# A helical minibinder against the loops of ribonuclease T1

An arginine sat in a surface loop of the target, its long, positively charged side chain next in sequence to a glutamate. The target was ribonuclease T1 from Actinomycetes, an RNA-cleaving enzyme, and its loops also offered a proline, aspartates, a histidine and a tyrosine.

Target sequence: MRTLISAVTLATTVAFGSTAYAAPTAHPTSSSITAIDTCALSSLPSQASDTLKLIHSGGPFPYRQDGTVFSNREGILPSQSSGYYHEYTVKTPGSPDRGARRLIGGGAKTTPAHVYYTGDHYASFCEVDENS

The starting design was a helical minibinder of 81 residues that could not be placed on the target with any confidence.

Starting sequence: QEEEYKRKLWELARQIDELTAEMNADDAEHAALKAAGKASSKEEQEYKERWRRKFRQLLQLRRRYRELLKRYEEYKRRQAQ

The two are predicted to dock like this:
Amino acid sequence: MRTLISAVTLATTVAFGSTAYAAPTAHPTSSSITAIDTCALSSLPSQASDTLKLIHSGGPFPYRQDGTVFSNREGILPSQSSGYYHEYTVKTPGSPDRGARRLIGGGAKTTPAHVYYTGDHYASFCEVDENS
Amino acid sequence: QEEEYKRKLWELARQIDELTAEMNADDAEHAALKAAGKASSKEEQEYKERWRRKFRQLLQLRRRYRELLKRYEEYKRRQAQ
């Protein structure tokens, strides 16, 4: 277990001590910044599908950062133990570097129970529905 | 104007990636010291202070990125009208 989680608890009072957890919810969507929308795999850049195939095969990955732990330091994804999330680059054609697109796998490394996509460099996420 | 938005967004993303890599390296080094029984009280305090400082920087960079991204998306919408 990374000690960062303990230290982040103090630092994350900036992020999750916020009213987001205390928001009154008459509607599931009106109060929750923890609500993560579902996105169809077919609605994502085709490179997301390519990365998903690499996740399932266990690589090899084109970027050395691929398969590394995603620490969820800002707490946008559901809270989980250290090492639960791993990140992978989704190629952006024409980008001089890794670009802003990622998949995040939650759970088992090659068969994640949850897959999330970000197109904006971890600013927001949707949960990928692989069957769509 | 579009290319300037893209360049600034990529520069911020690069800075965020670098800071994240630094924090990941700090975490790995600290974990190795703990595993070896070499994490003194002083080392623990220095690690926590460094972590808090870098986390504040990370949040600032992420806020700048989000704000710039919103402006870029708004610019793109106007160009499509």

None of these binders was made or assayed, so every structure and every effect on binding is a prediction. Each mutant carried one or two swaps in the binder and was compared with the template, meaning the best design up to that point.

## Helix 1 and helix 2

With the swap of K to L at position 34, predicted affinity for the target was neither gained nor lost to any clear degree. This helix 1 position traded a charge for a hydrophobic side chain, but neither version had a reliable pose, so there were no contacts to compare. The starting design remained the template.

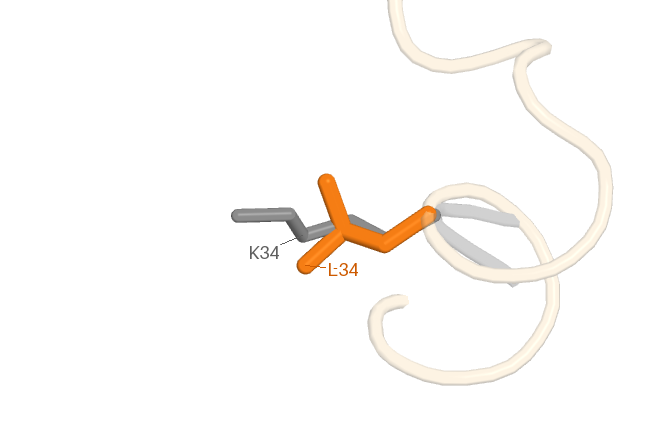
K to L at position 34, with the old side chain in gray and the new in orange; target residues, blue in the close-ups, were too distant to be drawn here. In every panel, a dashed line is a polar contact in that particular model; only those that persist from model to model count as bonds in the text.

The mutant with A to S at position 13 and W to H at position 51 was logged as far better than the template in predicted binding. The binder now took up a defined position, with S13 on helix 1 resting against target D97 and H51 on helix 2 hydrogen bonding to target R73.

Both swaps put more polar side chains next to charged loop residues, and a neutral histidine can accept a hydrogen bond from arginine at a ring nitrogen, which tryptophan cannot. That may have helped, though the credit could not be divided between the swaps. This mutant became the template.

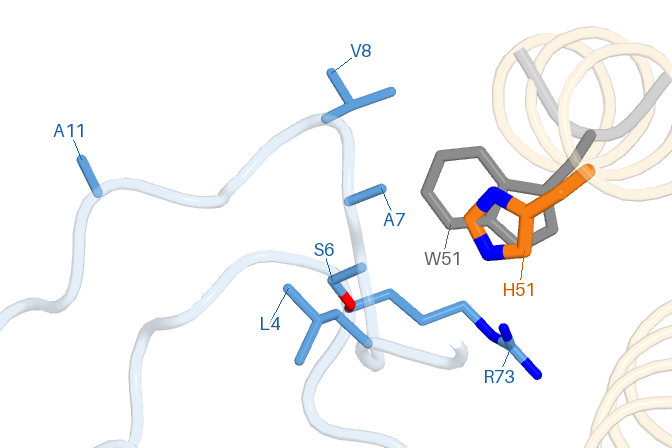
W to H at position 51, shown with target R73 and several residues near the target's N terminus.

## The loop around target R73 and E74

If L to M at position 58 and L to F at position 59 were made together, binding would be expected to suffer badly. In the template, these helix 2 leucines faced the same loop, with L58 grazing target R73 and L59 lying against target E74. The mutant had no dependable pose. A rigid phenyl ring may have been too bulky beside target E74, but the methionine could also have contributed. Neither swap was kept.

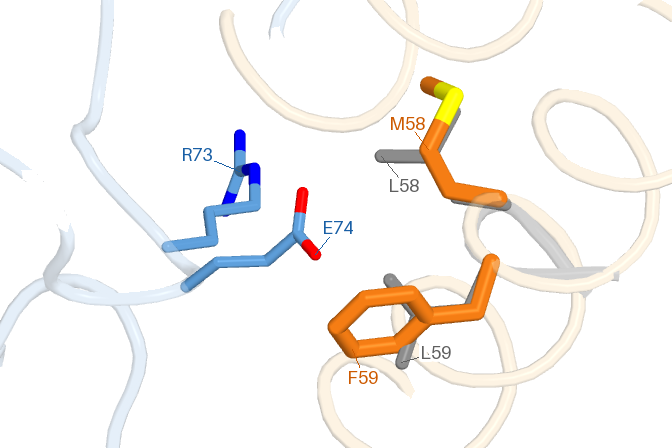
L to M at position 58 and L to F at position 59, overlaid on the template's pose beside target R73 and E74.

Next under evaluation were K to Q at position 6 and N to D at position 24, which gave a much looser predicted binder than the template. Binder K6 had leaned on target P96, whereas Q6 found no steady partner. Binder N24 had hydrogen bonded to the backbone of target V69 and to target S71 and R73, and D24 replaced that network with a salt bridge to R73.

The pose also shifted. Binder Y65 gained packing against target A100 and D120, but binder S13, D17 and R66 lost their respective contacts with target D97, Q65 and the H121 backbone. Aspartate lacks asparagine's side-chain hydrogen bond donor, a plausible cause, although the swap at position 6 could not be excluded. The template stayed.

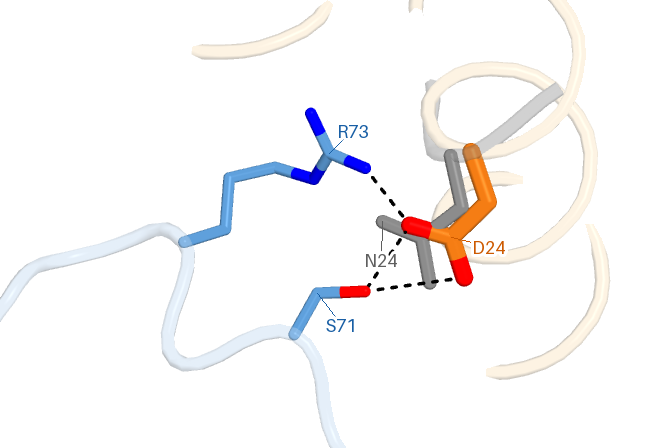
N to D at position 24, with the template overlaid on the mutant's pose near target S71 and R73.

The main point about R to M at position 62 was that it greatly weakened the modelled interaction. Binder R62, on helix 2, had formed a salt bridge with target E74 while lying against target Y122. M62 touched both but had no charge to offer.

The binder moved, bringing its S13 backbone and D17 into hydrogen bonds with target H121, and D17 into a salt bridge with target R102. Helix 1 meanwhile gave up contacts with target P96, D97 and Q65. The new bonds apparently did not compensate, and the swap was dropped.

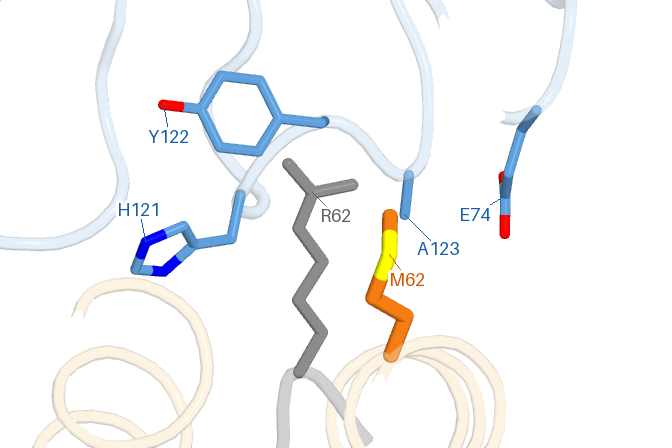
R to M at position 62, with target E74, H121, Y122 and A123.

As a result of R to Y at position 62, a great deal of predicted affinity was lost. The tyrosine still sat against target Y122, but the salt bridge to target E74 was gone. A flexible side chain and an aromatic one had now each kept some packing and fared poorly, which suggested that the positive charge mattered here. The template kept R62.

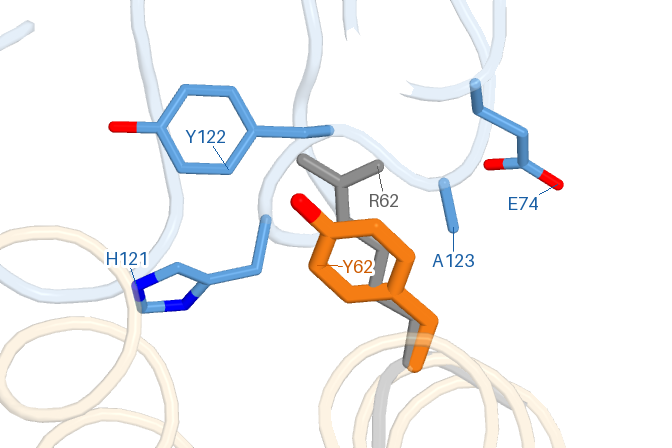
R to Y at position 62, with the template overlaid on the mutant's pose near target E74, H121, Y122 and A123.

## Along the face of helix 1

Set against the template, D to S at position 17 with D to A at position 27 came out far worse in predicted binding. Binder D17 had made a salt bridge to target R98 and both packed against and hydrogen bonded to target Q65. Binder D27 had paired with target R73. With both carboxylates removed, no convincing pose emerged. Leaving the target's arginines without these partners was the likely cost, though each swap's share was unknown. Both aspartates were retained.

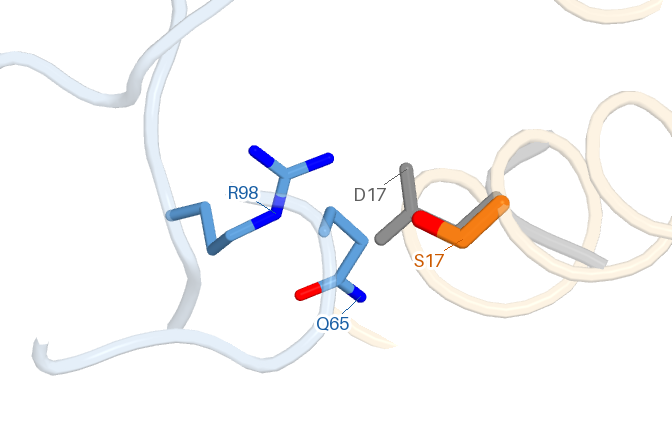
D to S at position 17, overlaid on the template's pose beside target Q65 and R98.

Were L to R at position 9 and W to R at position 10 introduced, binding would be expected to improve. Binder L9 and W10 had only brushed target P96 and D97. In the mutant, R9 packed against both, hydrogen bonded to target S95 and formed a salt bridge with target D97, while R10 settled on target P96.

Arginine offers a hydrocarbon stem for a proline ring and a positive tip for a nearby aspartate, so either swap could have suited this loop. The pair went forward in the new template.

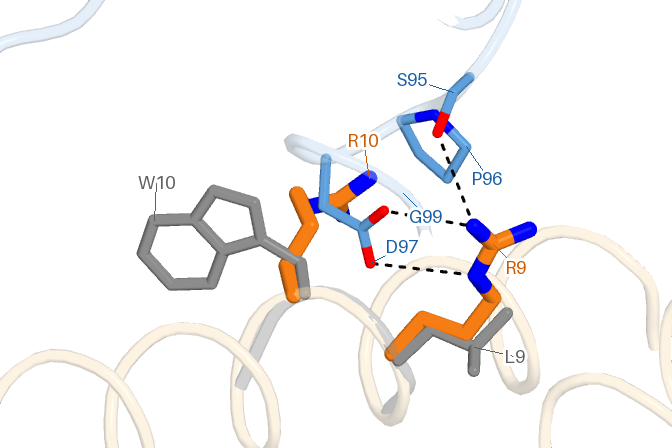
L to R at position 9 and W to R at position 10, with target S95, P96, D97 and G99.

The swaps evaluated next were R to K at position 10 and N to E at position 24, and the mutant was predicted to bind far more loosely than the template. Binder R10 had rested on target P96, and N24 had bonded to target V69, S71 and R73. The mutant could not be placed reliably.

Both mutants with an acid at position 24 had now done badly, which pointed toward a need for the neutral amide. Each carried a second swap, however, so this remained an inference. The template was unchanged.

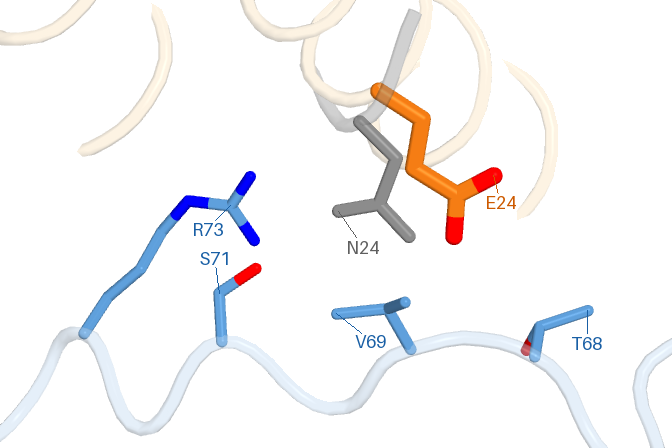
N to E at position 24, overlaid on the template's pose beside target T68, V69, S71 and R73.

## The aromatic residues of helix 2

The thing to note about Y to N at position 65 with Y to M at position 72 was that the pair sharply weakened the predicted interaction. Binder Y65 had spanned two target loops, packing against D97 and H121 and hydrogen bonding to D97. Binder Y72 had no lasting contact with the target. The mutant lacked a settled pose, perhaps because asparagine was too short to bridge the loops, though an indirect effect from position 72 was possible. Both tyrosines stayed.

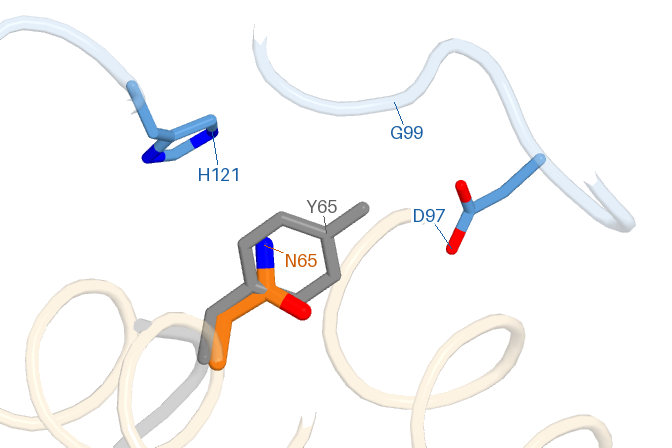
Y to N at position 65, overlaid on the template's pose beside target D97, G99 and H121.

With F to E at position 55, computed affinity fell steeply. Binder F55 had lain across target R73 and E74, and the mutant yielded no trustworthy pose. A glutamate might in principle have paired with the arginine, but it removed a broad packing surface and probably put negative charge near target E74. The swap was discarded.

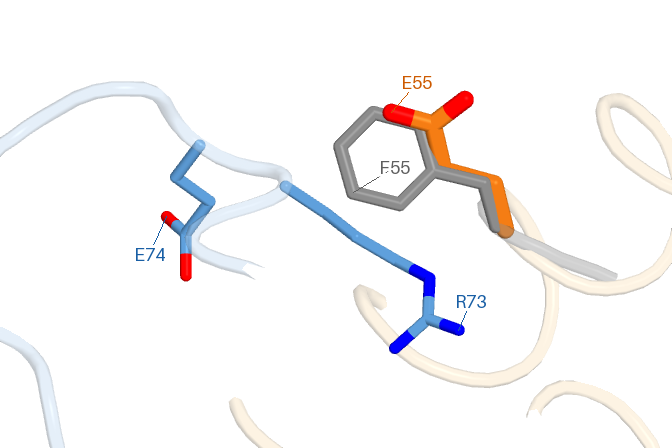
F to E at position 55, overlaid on the template's pose beside target R73 and E74.

The entry for F to H at position 55 read far worse than the template in predicted binding. Where F55 had covered target R73 and E74, H55 left the binder without a defined position. Histidine is aromatic and usually neutral, so charge repulsion could hardly explain both mutants at this position. The larger, nonpolar face of phenylalanine seemed to be what counted, and F55 was kept.

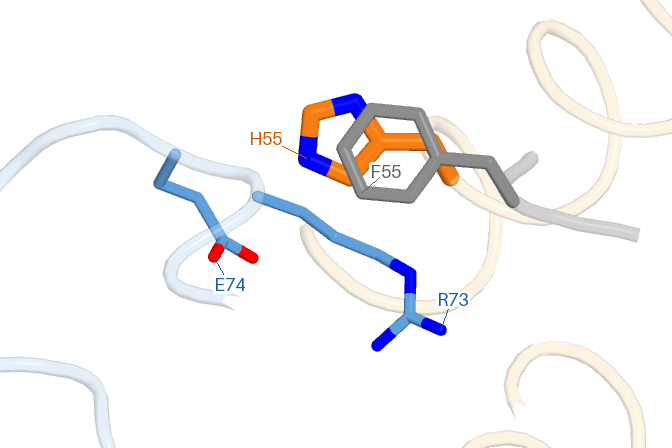
F to H at position 55, with target R73 and E74.

## Contacts with target Q65, R98 and H121

If D to Y at position 17 were made, binding would, by prediction, be severely compromised. The template's D17 had linked target Q65 and R98, while the tyrosine mutant found no clear placement. This single swap showed that position 17 was sensitive in its own right. Neither tyrosine nor the earlier serine could form a salt bridge with target R98, consistent with a need for the carboxylate, although bulk may have added to the harm here. D17 remained.

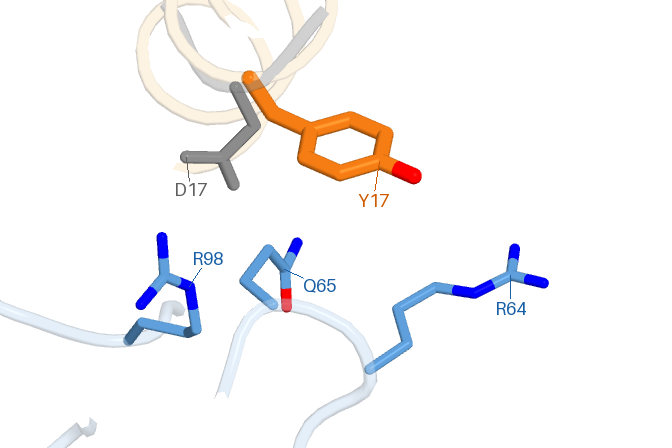
D to Y at position 17, overlaid on the template's pose beside target R64, Q65 and R98.

Evaluation of Y to N at position 65 together with R to D at position 66 gave a far looser modelled binder than the template. Binder Y65 had engaged target D97 and H121, and R66 had hydrogen bonded to the backbone of target H121 while packing against target H121 and A123. No reliable pose survived the swaps.

An aspartate would lack arginine's reach and might be repelled by target D120. Yet the other mutant containing N65 had also fared very poorly, so the cost at position 66 was unresolved. Neither swap went forward.

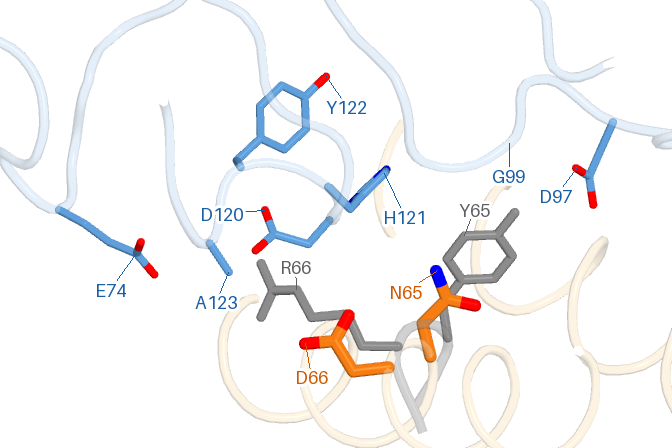
Y to N at position 65 and R to D at position 66, with target residues including D97, D120, H121 and A123.

## Packing against target P96 and E74

The finding for R to H at position 10 was that it left the predicted interaction about where it was. Binder R10 had packed against target P96, whereas H10 only skimmed target P96 and D97. Close packing here therefore seemed dispensable. The original tryptophan had made similarly light contacts, so the contacts did not explain this position's preferences. The template kept R10.

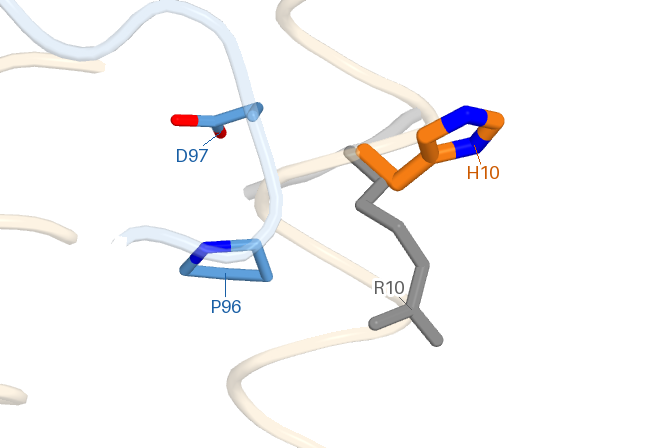
R to H at position 10, with target P96 and D97.

As a result of R to L at position 9, predicted affinity was gained. Restoring the original leucine gave up the hydrogen bond to target S95 and both the salt bridge and the packing with target D97, leaving only packing against target P96.

The contacts alone did not account for the gain. Possibly those polar bonds did not repay the cost of ordering an arginine and stripping away its water. This mutant became the template. It differed from the template that preceded both arginines only by W to R at position 10, which isolated that swap as beneficial.

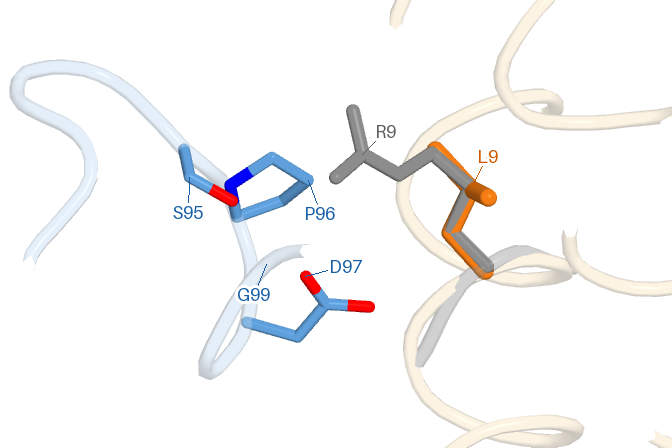
R to L at position 9, with target S95, P96, D97 and G99.

Logged against the template, L to M at position 59 was roughly equivalent in predicted binding. Both side chains lay against target E74, suggesting that another aliphatic residue of similar size could do the same job. That fitted the earlier suspicion about phenylalanine's bulk without proving it. L59 was retained.

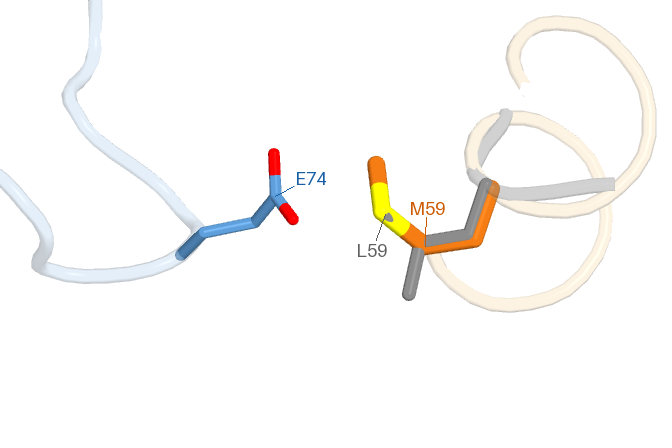
L to M at position 59, with target E74.

## The whole interface

The best design overall carried W to R at position 10, A to S at position 13 and W to H at position 51. It was predicted to bind far better than the starting design, and its interface was modelled with confidence.

Final sequence: QEEEYKRKLRELSRQIDELTAEMNADDAEHAALKAAGKASSKEEQEYKERHRRKFRQLLQLRRRYRELLKRYEEYKRRQAQ

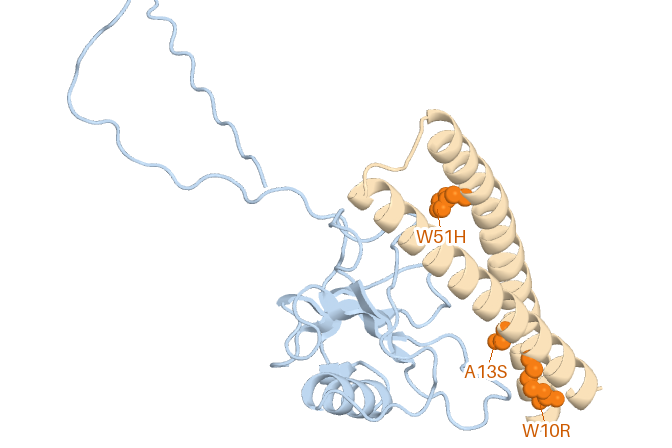
The final complex, with the target in pale blue, the binder in pale orange and the side chains that differ from the start as orange spheres.

The predictions favored a binder that surrounded target R73 with mixed chemistry: an acid at binder position 27, hydrogen bonding groups at N24 and H51, and nonpolar surfaces at M23 and F55. Single swaps gave the firmest support to a nonpolar aromatic ring at position 55, a positive side chain at 62 facing target E74, and a carboxylate at 17 facing target Q65 and R98. Paired swaps suggested, less directly, keeping the binder's N24, D27, Y65 and R66, the last two of which joined its I16 against target H121.

Around target P96 and D97, the best model placed binder K6, L9, R10 and a small polar S13. Leucine was preferred to arginine at position 9 despite making fewer contacts, while histidine served about as well as arginine at 10. Opposite target E74, position 59 accepted leucine or methionine. The predictions argued against uncharged replacements at binder positions 17 and 62, polar residues at 55 and, more tentatively, acids at 24 and 66, a short side chain at 65 or a bulky ring at 59.